Researcher: The target is a VRR-NUC domain-containing protein, possibly just one domain of it, and the binder is an antibody Fv.

Target sequence: MRHLEDNLQKSIIKYWDLKYPKWKKRLACVPNGGKRNAIEAAKFKQMGVRAGFPDLILLIPNKFYPFCGIELKIKTGRQSEHQKEYQKEFESIGAKYVVVRSLDEFIKVVNDYLKYV

Starting design: VH: QVQLVQSGGEVKKPGASVKVSCKASGYTISDYPISWVRQAPGQGLEWMGWIYGYIRRINYEQKFQGRVTMTTDTSTGTAYMELRSLTSDDTAVYYCARDHHDEETGITVLAMGVWGQGTTVTVSS VL: DIQLTQSPDSLAVSLGERATINCKSSQSLYKSLLEKNELAWYQQKPGQPPKLLIYWASKRISGVPDRFSGSGSGTDFTLTISSLQAEDVAVYYCQQYKSPDLTFGGGTKVDIK

The predicted pose of the binder on its target:
């Protein structure tokens, strides 16, 4: 599961960097996974790592949304309760939130989002 | 080819409502905002609002908020604009319009590239 | 809201001469993300719906004659008809779409002198 999501994320970043080189910095990862010992996990929490934050942030405003949070899932994977809370946070300020399960879905979401930049 | 065809002209009394239709062909109506623009005799263009089915958003111009309702029917490909509590100041030609898509960049602008033929609404006592 | 002021309200120009129409915006229409100004120009002849001529301040719609050109940036914009033809007699409107709350200028009537 984790390796499949990592591979999906890598393919998305590769696609983005090749297709939109002038906007390379506009799509960024928020590292929120990985094994951590108790000391390391406490440190990252103190530094502001938040459970459920979207895997990727698209920092491009369009006519309708100030930015888009992108949550990656494999197959029929479901949002955690923390992820559902962050969806509500994003939507409460008018931001877009999407769940993406494939590169093809990412391409469609991005094409639709960038249509009205 | 994209076309917008509007319903016929109407004569209304003050206090009544009018509902103008705009049938889209050549594209899926929910894929673009539809703007409604009116023009009183001898006057300029006045934007009333737009409705965008894909994201389920409606944006009304402040002047019309509370008096106007914009809807779409995806099954028939038709947009509607209803204006309530009509006065003689609402006598105008009402247009629907769709945004222009730039093929070179893949970006669509909120400038109106396709227009309906217009629907004349006359409000007389 | 972003207000657009067109000038003049009307002008008369001899056939083959230059017509110049100005549009001033209350706020900058420049979108740095796209490096474009979000202003459009329309032509409207009597009894017809408006016709989009120019978007992004200077980009002509396919089929619009080369004598129509748009220029300007930020808050000040110009539509130029380099050699006025009889069929160019119309009212011209600017429109901003920097905001999703769209607004039109008041219009400029162009006639033959």
């Amino acid at each position: 599961m984790r390796h499949l999501e990592d591979n999906l994320q890598k393919s998305i970043i590769k696609y983005w960097d090749l297709k939109y080189p002038k906007w390379k910095k506009r799509l960024a990862c928020v590292p929120n996974g990985g094994k951590r010992n108790a000391i390391e996990a406490a440190k990252f929490k103190q530094m502001g790592v938040r459970a459920g934050f979207p895997d990727l942030i698209l920092l491009i405003p369009n006519k309708f949304y100030p930015f888009c949070g992108i949550e990656l899932k494999i197959k029929t994977g479901r949002q955690s309760e923390h992820q559902k809370e962050y969806q509500k946070e994003f939507e409460s300020i008018g931001a877009k939130y999407v769940v993406v399960r494939s590169l093809d879905e990412f391409i469609k979401v991005v094409n639709d989002y960038l249509k009205y930049v | 080819q994209v076309q917008l065809v509007q319903s016929g002209g109407e004569v209304k009394k003050p206090g009544a409502s009018v509902k103008v239709s705009c049938k889209a062909s050549g594209y899926t109506i929910s894929d673009y905002p539809i703007s409604w623009v009116r023009q009183a005799p001898g006057q300029g263009l006045e934007w009333m609002g737009w409705i965008y089915g894909y994201i389920r958003r409606i944006n009304y111009e402040q002047k019309f908020q509370g008096r106007v309702t914009m809807t779409t029917d995806t099954s028939t490909g038709t947009a509607y604009m209803e204006l309530r509590s009509l006065t003689s100041d609402d006598t105008a030609v009402y247009y629907c319009a769709r945004d222009h898509h730039d093929e070179e960049t893949g970006i669509t602008v909120l400038a109106m590239g396709v227009w309906g033929q217009g629907t004349t609404v006359t409000v007389s006592s | 809201d972003i207000q657009l002021t067109q000038s003049p309200d009307s002008l008369a120009v001899s056939l083959g001469e230059r017509a110049t129409i100005n549009c001033k915006s209350s706020q900058s229409l420049y979108k740095s993300l796209l490096e474009k100004n979000e202003l459009a120009w329309y032509q409207q002849k009597p009894g017809q719906p408006p016709k989009l001529l120019i978007y992004w301040a200077s980009k002509r719609i396919s089929g619009v004659p080369d004598r129509f050109s748009g220029s300007g940036s930020g808050t000040d914009f110009t539509l130029t008809i380099s050699s006025l033809q009889a069929e160019d007699v119309a009212v011209y409107y600017c429109q901003q779409y920097k905001s999703p709350d769209l607004t039109f200028g008041g219009g400029t009537k162009v006639d033959i002198k």

Where is the site?

Modeller: It spans the target's loops around W23, K63 and F64, and its C-terminal stretch through D112, K115, Y116 and V117. Antibody residues carry H: or L: for the heavy or light chain, target residues have no prefix, and numbering is sequential along each chain. All structures and binding effects here are computed, and none has been tested experimentally.

Researcher: The starting design is our first reference. H:Y52 rests against F64 and Y116, while L:K98 grazes K63. Does the antibody bind better with H:Y52→F and L:K98→D?

Modeller: No, it is predicted to bind worse. Both positions keep their contacts, but H:D31 and H:Y32 release K115, and H:D99 loses its hydrogen bond to Y116. New backbone bonds to Y116 and W23 apparently do not compensate.

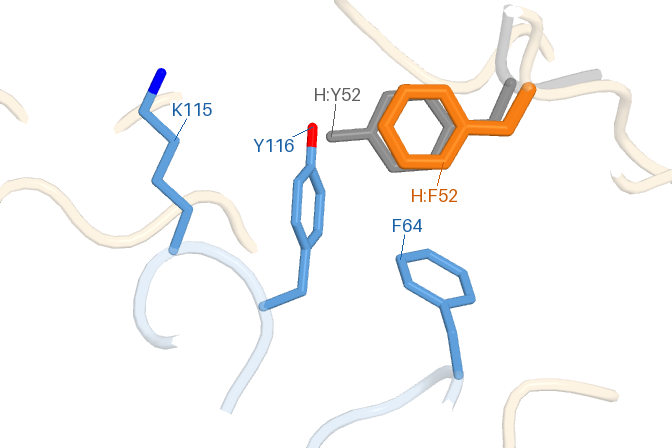
H:Y52→F beside F64, K115 and Y116, with the old side chain gray, the new one orange and target residues blue. The close-ups each come from a single predicted structure, whose polar contacts are dashed; the text goes by what most predictions agree on, which may be fewer bonds.

Researcher: H:R57 touches F64 and hydrogen-bonds to its backbone. H:T108 pairs backbones with K115 and lies against K115 and Y116. Would ordering H:R57→L with H:T108→W give me a better binder?

Modeller: No, a far worse one is expected. The mutant has no reliable docked arrangement to inspect. Leucine cannot make arginine's side-chain hydrogen bond, and tryptophan may crowd the backbone pairing; either could be responsible.

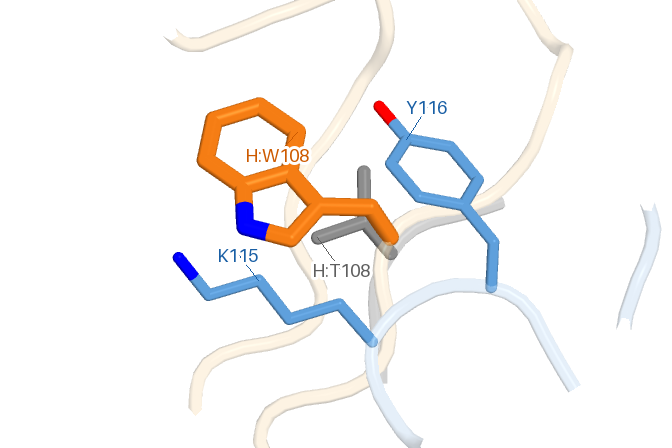
H:T108→W with the target's K115 and Y116.

Researcher: L:L33 and L:L34 both nestle against W23 and V117. If we swap in L:L33→Y and L:L34→N, does the antibody hold on any differently?

Modeller: Yes, its modelled hold is much weaker. The tyrosine contacts P61 and V117 and bonds to P61's backbone, while the asparagine only brushes V117. Neither covers W23, so lost hydrophobic packing is the likely cost.

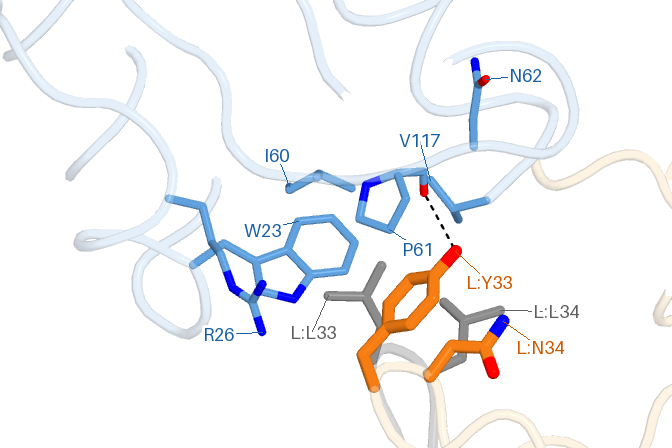
L:L33→Y and L:L34→N near W23, I60, P61 and V117.

Researcher: H:Y54 touches and hydrogen-bonds to D112, alongside H:Y52 on F64 and Y116. Tell me whether H:Y52→R with H:Y54→S gains or loses affinity.

Modeller: It loses predicted affinity. Arginine keeps both aromatic neighbours and forms a salt bridge with D112, but sits near the positive K115. Serine makes no lasting contact, and H:D31 and H:Y32 let go of K115. Repulsion and lost contacts may outweigh the bridge.

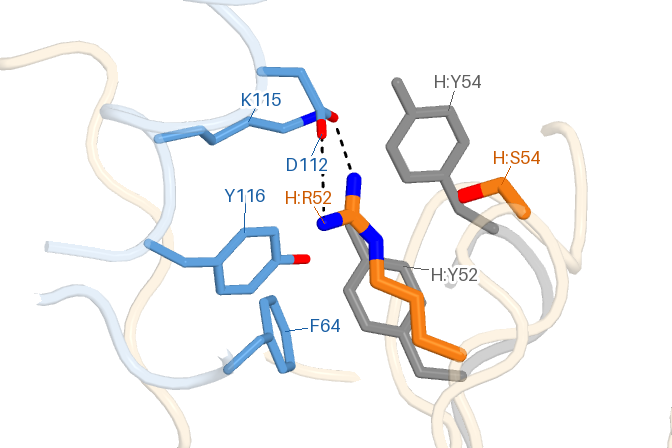
H:Y52→R and H:Y54→S with F64, D112, K115 and Y116.

Researcher: H:D99 sits against Y116 and hydrogen-bonds to it. Should H:D99→G be considered a downgrade from the reference?

Modeller: Yes, a large predicted downgrade, with no dependable placement on the target. Glycine removes the carboxylate and adds flexibility, suggesting that aspartate helps anchor Y116 or shape CDR-H3.

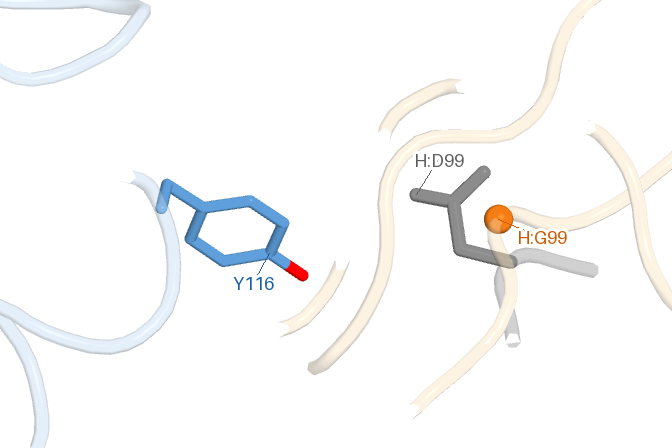
H:D99→G with the target's Y116.

Researcher: H:Y54 bonds to D112, and L:P100 scarcely reaches K63. Is binding better with H:Y54→N and L:P100→L?

Modeller: No, it is computed to be about the same. Asparagine has no stable partner, while leucine settles against K63 and F64. A loss and a gain may cancel, though neither change is seen alone.

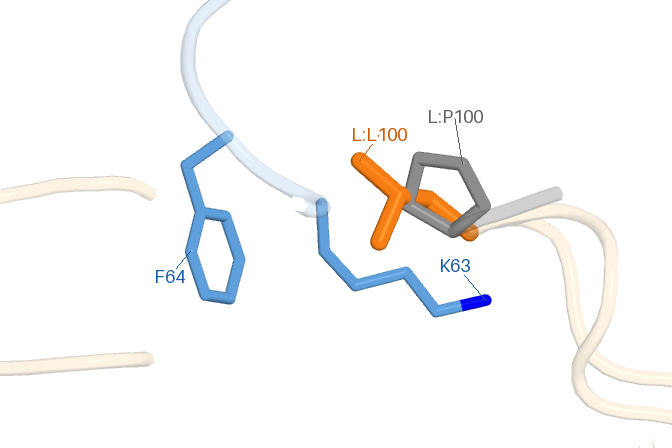
L:P100→L beside K63 and F64.

Researcher: H:L110 contacts K63 and Y116, and L:L34 contacts W23 and V117. Would H:L110→F with L:L34→F give me a better binder?

Modeller: No, a worse one, by prediction. Both rings retain those partners and H:F110 adds F64, but L:L33 slips off V117. The extra bulk may disturb neighbouring packing.

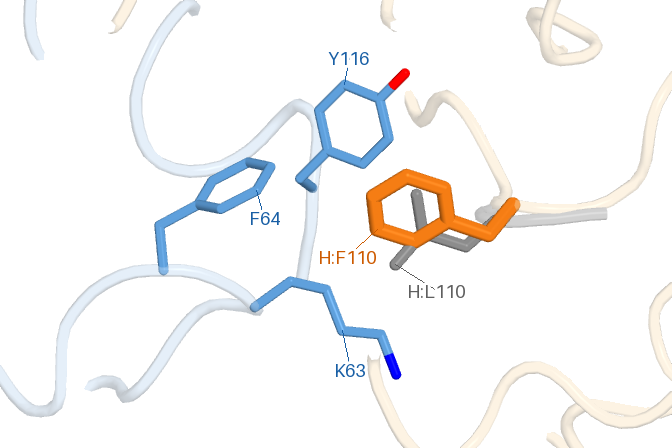
H:L110→F among K63, F64 and Y116.

Researcher: H:P33, in CDR-H1, leans on Y116. Does H:P33→I alter the hold?

Modeller: Yes, the mutant is predicted to hold on better and becomes the reference. Isoleucine touches both F64 and Y116, and its backbone hydrogen-bonds to Y116. The branched side chain probably fits this aromatic patch better, and unlike proline it has a backbone NH to donate.

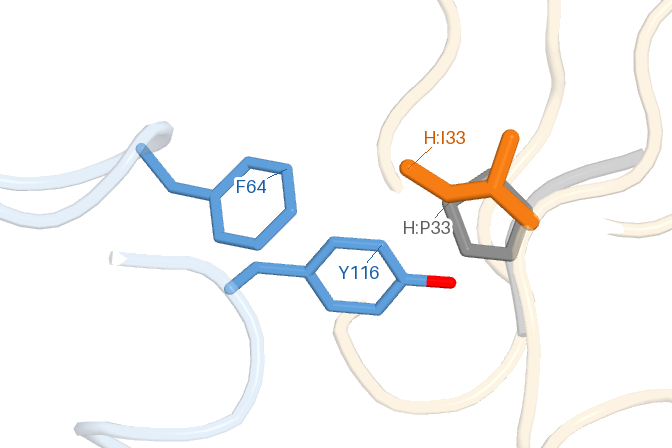
H:P33→I beside F64 and Y116.

Researcher: In this reference, L:L33 lies against W23, I60 and V117, with a backbone bond to W23. Does L:L33→S gain or lose affinity?

Modeller: It loses a great deal of computed affinity. The backbone bond survives, but the packing disappears. Serine seems too small and polar for this hydrophobic patch.

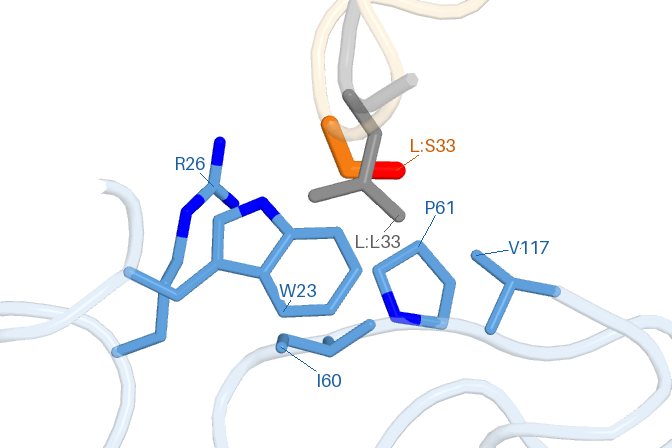
L:L33→S near W23, R26, I60, P61 and V117.

Researcher: H:Y52 touches F64 and Y116, and H:D99 bonds to Y116. Is H:Y52→V with H:D99→Y a downgrade?

Modeller: Yes, a severe one in the predictions. Valine reaches only F64, and the new tyrosine finds no consistent contact. CDR-H1 also loses its K115 contacts and its bond to Y116. Loosening Y116 from several sides probably explains it.

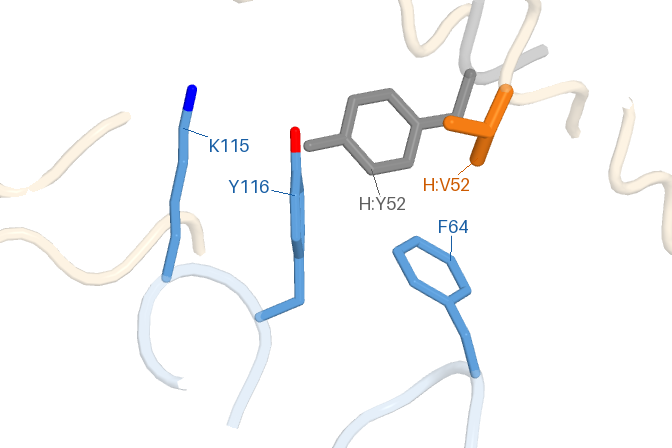
H:Y52→V with F64, K115 and Y116.

Researcher: Does H:Y52→F alone, at that same contact with F64 and Y116, improve binding?

Modeller: No, predicted binding is worse. The ring still meets both, yet H:D31 and H:Y32 lose K115, and H:I33 loses its bond to Y116. Only the hydroxyl is removed, so it may help position CDR-H1 indirectly.

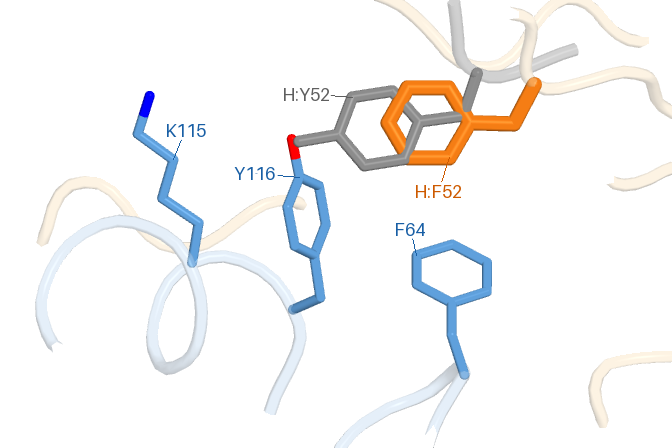
H:Y52→F next to F64, K115 and Y116.

Researcher: L:Y97, in CDR-L3, bonds to K63 through its own backbone. Would ordering L:Y97→D get me a better binder?

Modeller: No, an equivalent one is expected, so the reference stays. Aspartate keeps that bond, which presumably depends little on the side chain, and forms no salt bridge with K63.

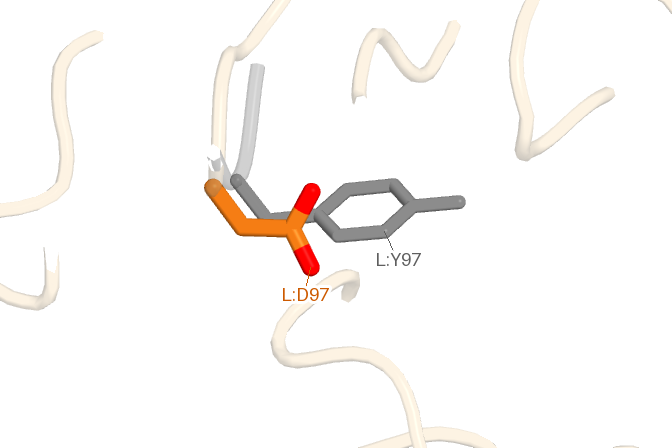
L:Y97→D, with no target residue near enough to draw.

Researcher: H:T108 rests on K115 and Y116 and pairs backbones with K115. With H:T108→G, does the antibody hold on differently?

Modeller: Yes, its modelled hold improves, making this the reference. Glycine gives up the packing but keeps the backbone bond. H:H101 now touches and hydrogen-bonds to K115, and H:Y54 bonds to K108, although CDR-H1 loses its K115 contacts and its bond to Y116. Removing the side chain may let CDR-H3 settle more favourably around K115.

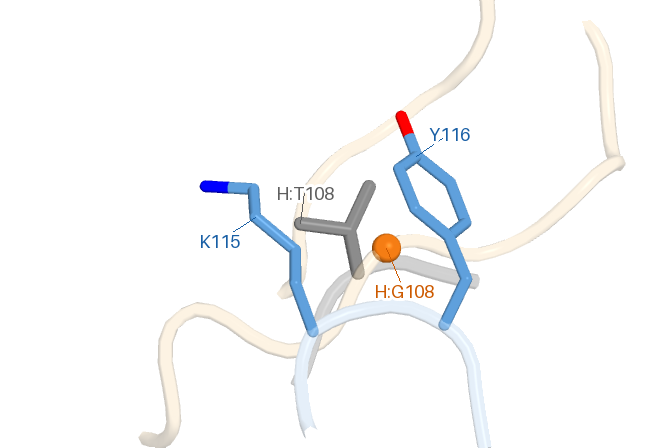
H:T108→G beside K115 and Y116.

Researcher: H:I107 only skims K115. L:K31 bonds to V117's backbone but lies near the similarly charged K63. Does H:I107→Q with L:K31→N gain or lose affinity?

Modeller: It gains predicted affinity, and both changes are kept. Glutamine hydrogen-bonds to the backbones of L114 and K115, while asparagine preserves the V117 bond without the positive charge. L:K98 also gains a backbone bond to K63. Added bonding and reduced repulsion could both contribute.

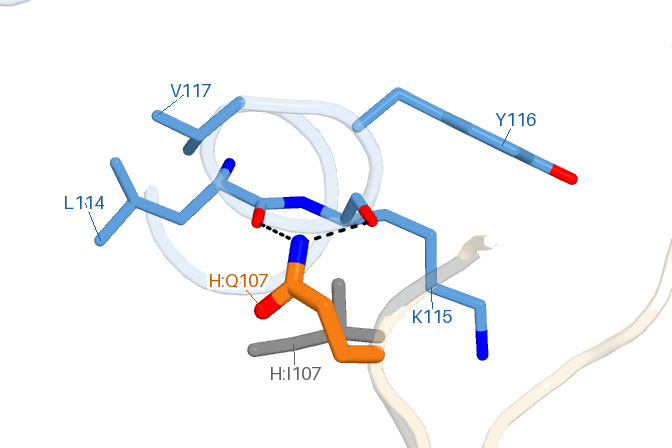
H:I107→Q alongside L114, K115, Y116 and V117.

Researcher: Which design is best overall?

Modeller: The one carrying H:P33→I, H:I107→Q, H:T108→G and L:K31→N. It is predicted to bind far better than the start, with a confidently modelled interface.

Final design: VH: QVQLVQSGGEVKKPGASVKVSCKASGYTISDYIISWVRQAPGQGLEWMGWIYGYIRRINYEQKFQGRVTMTTDTSTGTAYMELRSLTSDDTAVYYCARDHHDEETGQGVLAMGVWGQGTTVTVSS VL: DIQLTQSPDSLAVSLGERATINCKSSQSLYNSLLEKNELAWYQQKPGQPPKLLIYWASKRISGVPDRFSGSGSGTDFTLTISSLQAEDVAVYYCQQYKSPDLTFGGGTKVDIK

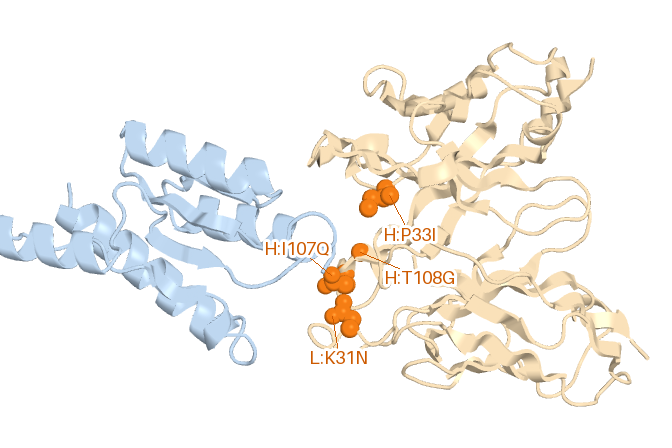
The whole final complex, with the target pale blue, the binder pale orange and side chains that differ from the start as orange spheres.

Researcher: What does this target want from a binder?

Modeller: The predictions favour enclosing F64 and Y116 with hydrophobic H:I33, tyrosine at H:52 and hydrogen-bonding H:D99, supported by H:W50, H:R57 and H:L110. The patch around W23 and V117 favours leucine at L:33 and probably L:34. Near K115, they favour tiny H:G108 and, on evidence from a paired change, an amide at H:107, together with neutral L:N31 at V117's backbone. L:E38 supplies an opposite charge for K63.

They argue against replacing H:Y52, even with phenylalanine, removing H:D99's carboxylate, or making L:33 small and polar. Less certainly, they disfavour bulk at H:108, enlarging H:L110 and L:L34 together, and positive charges beside K63 or K115.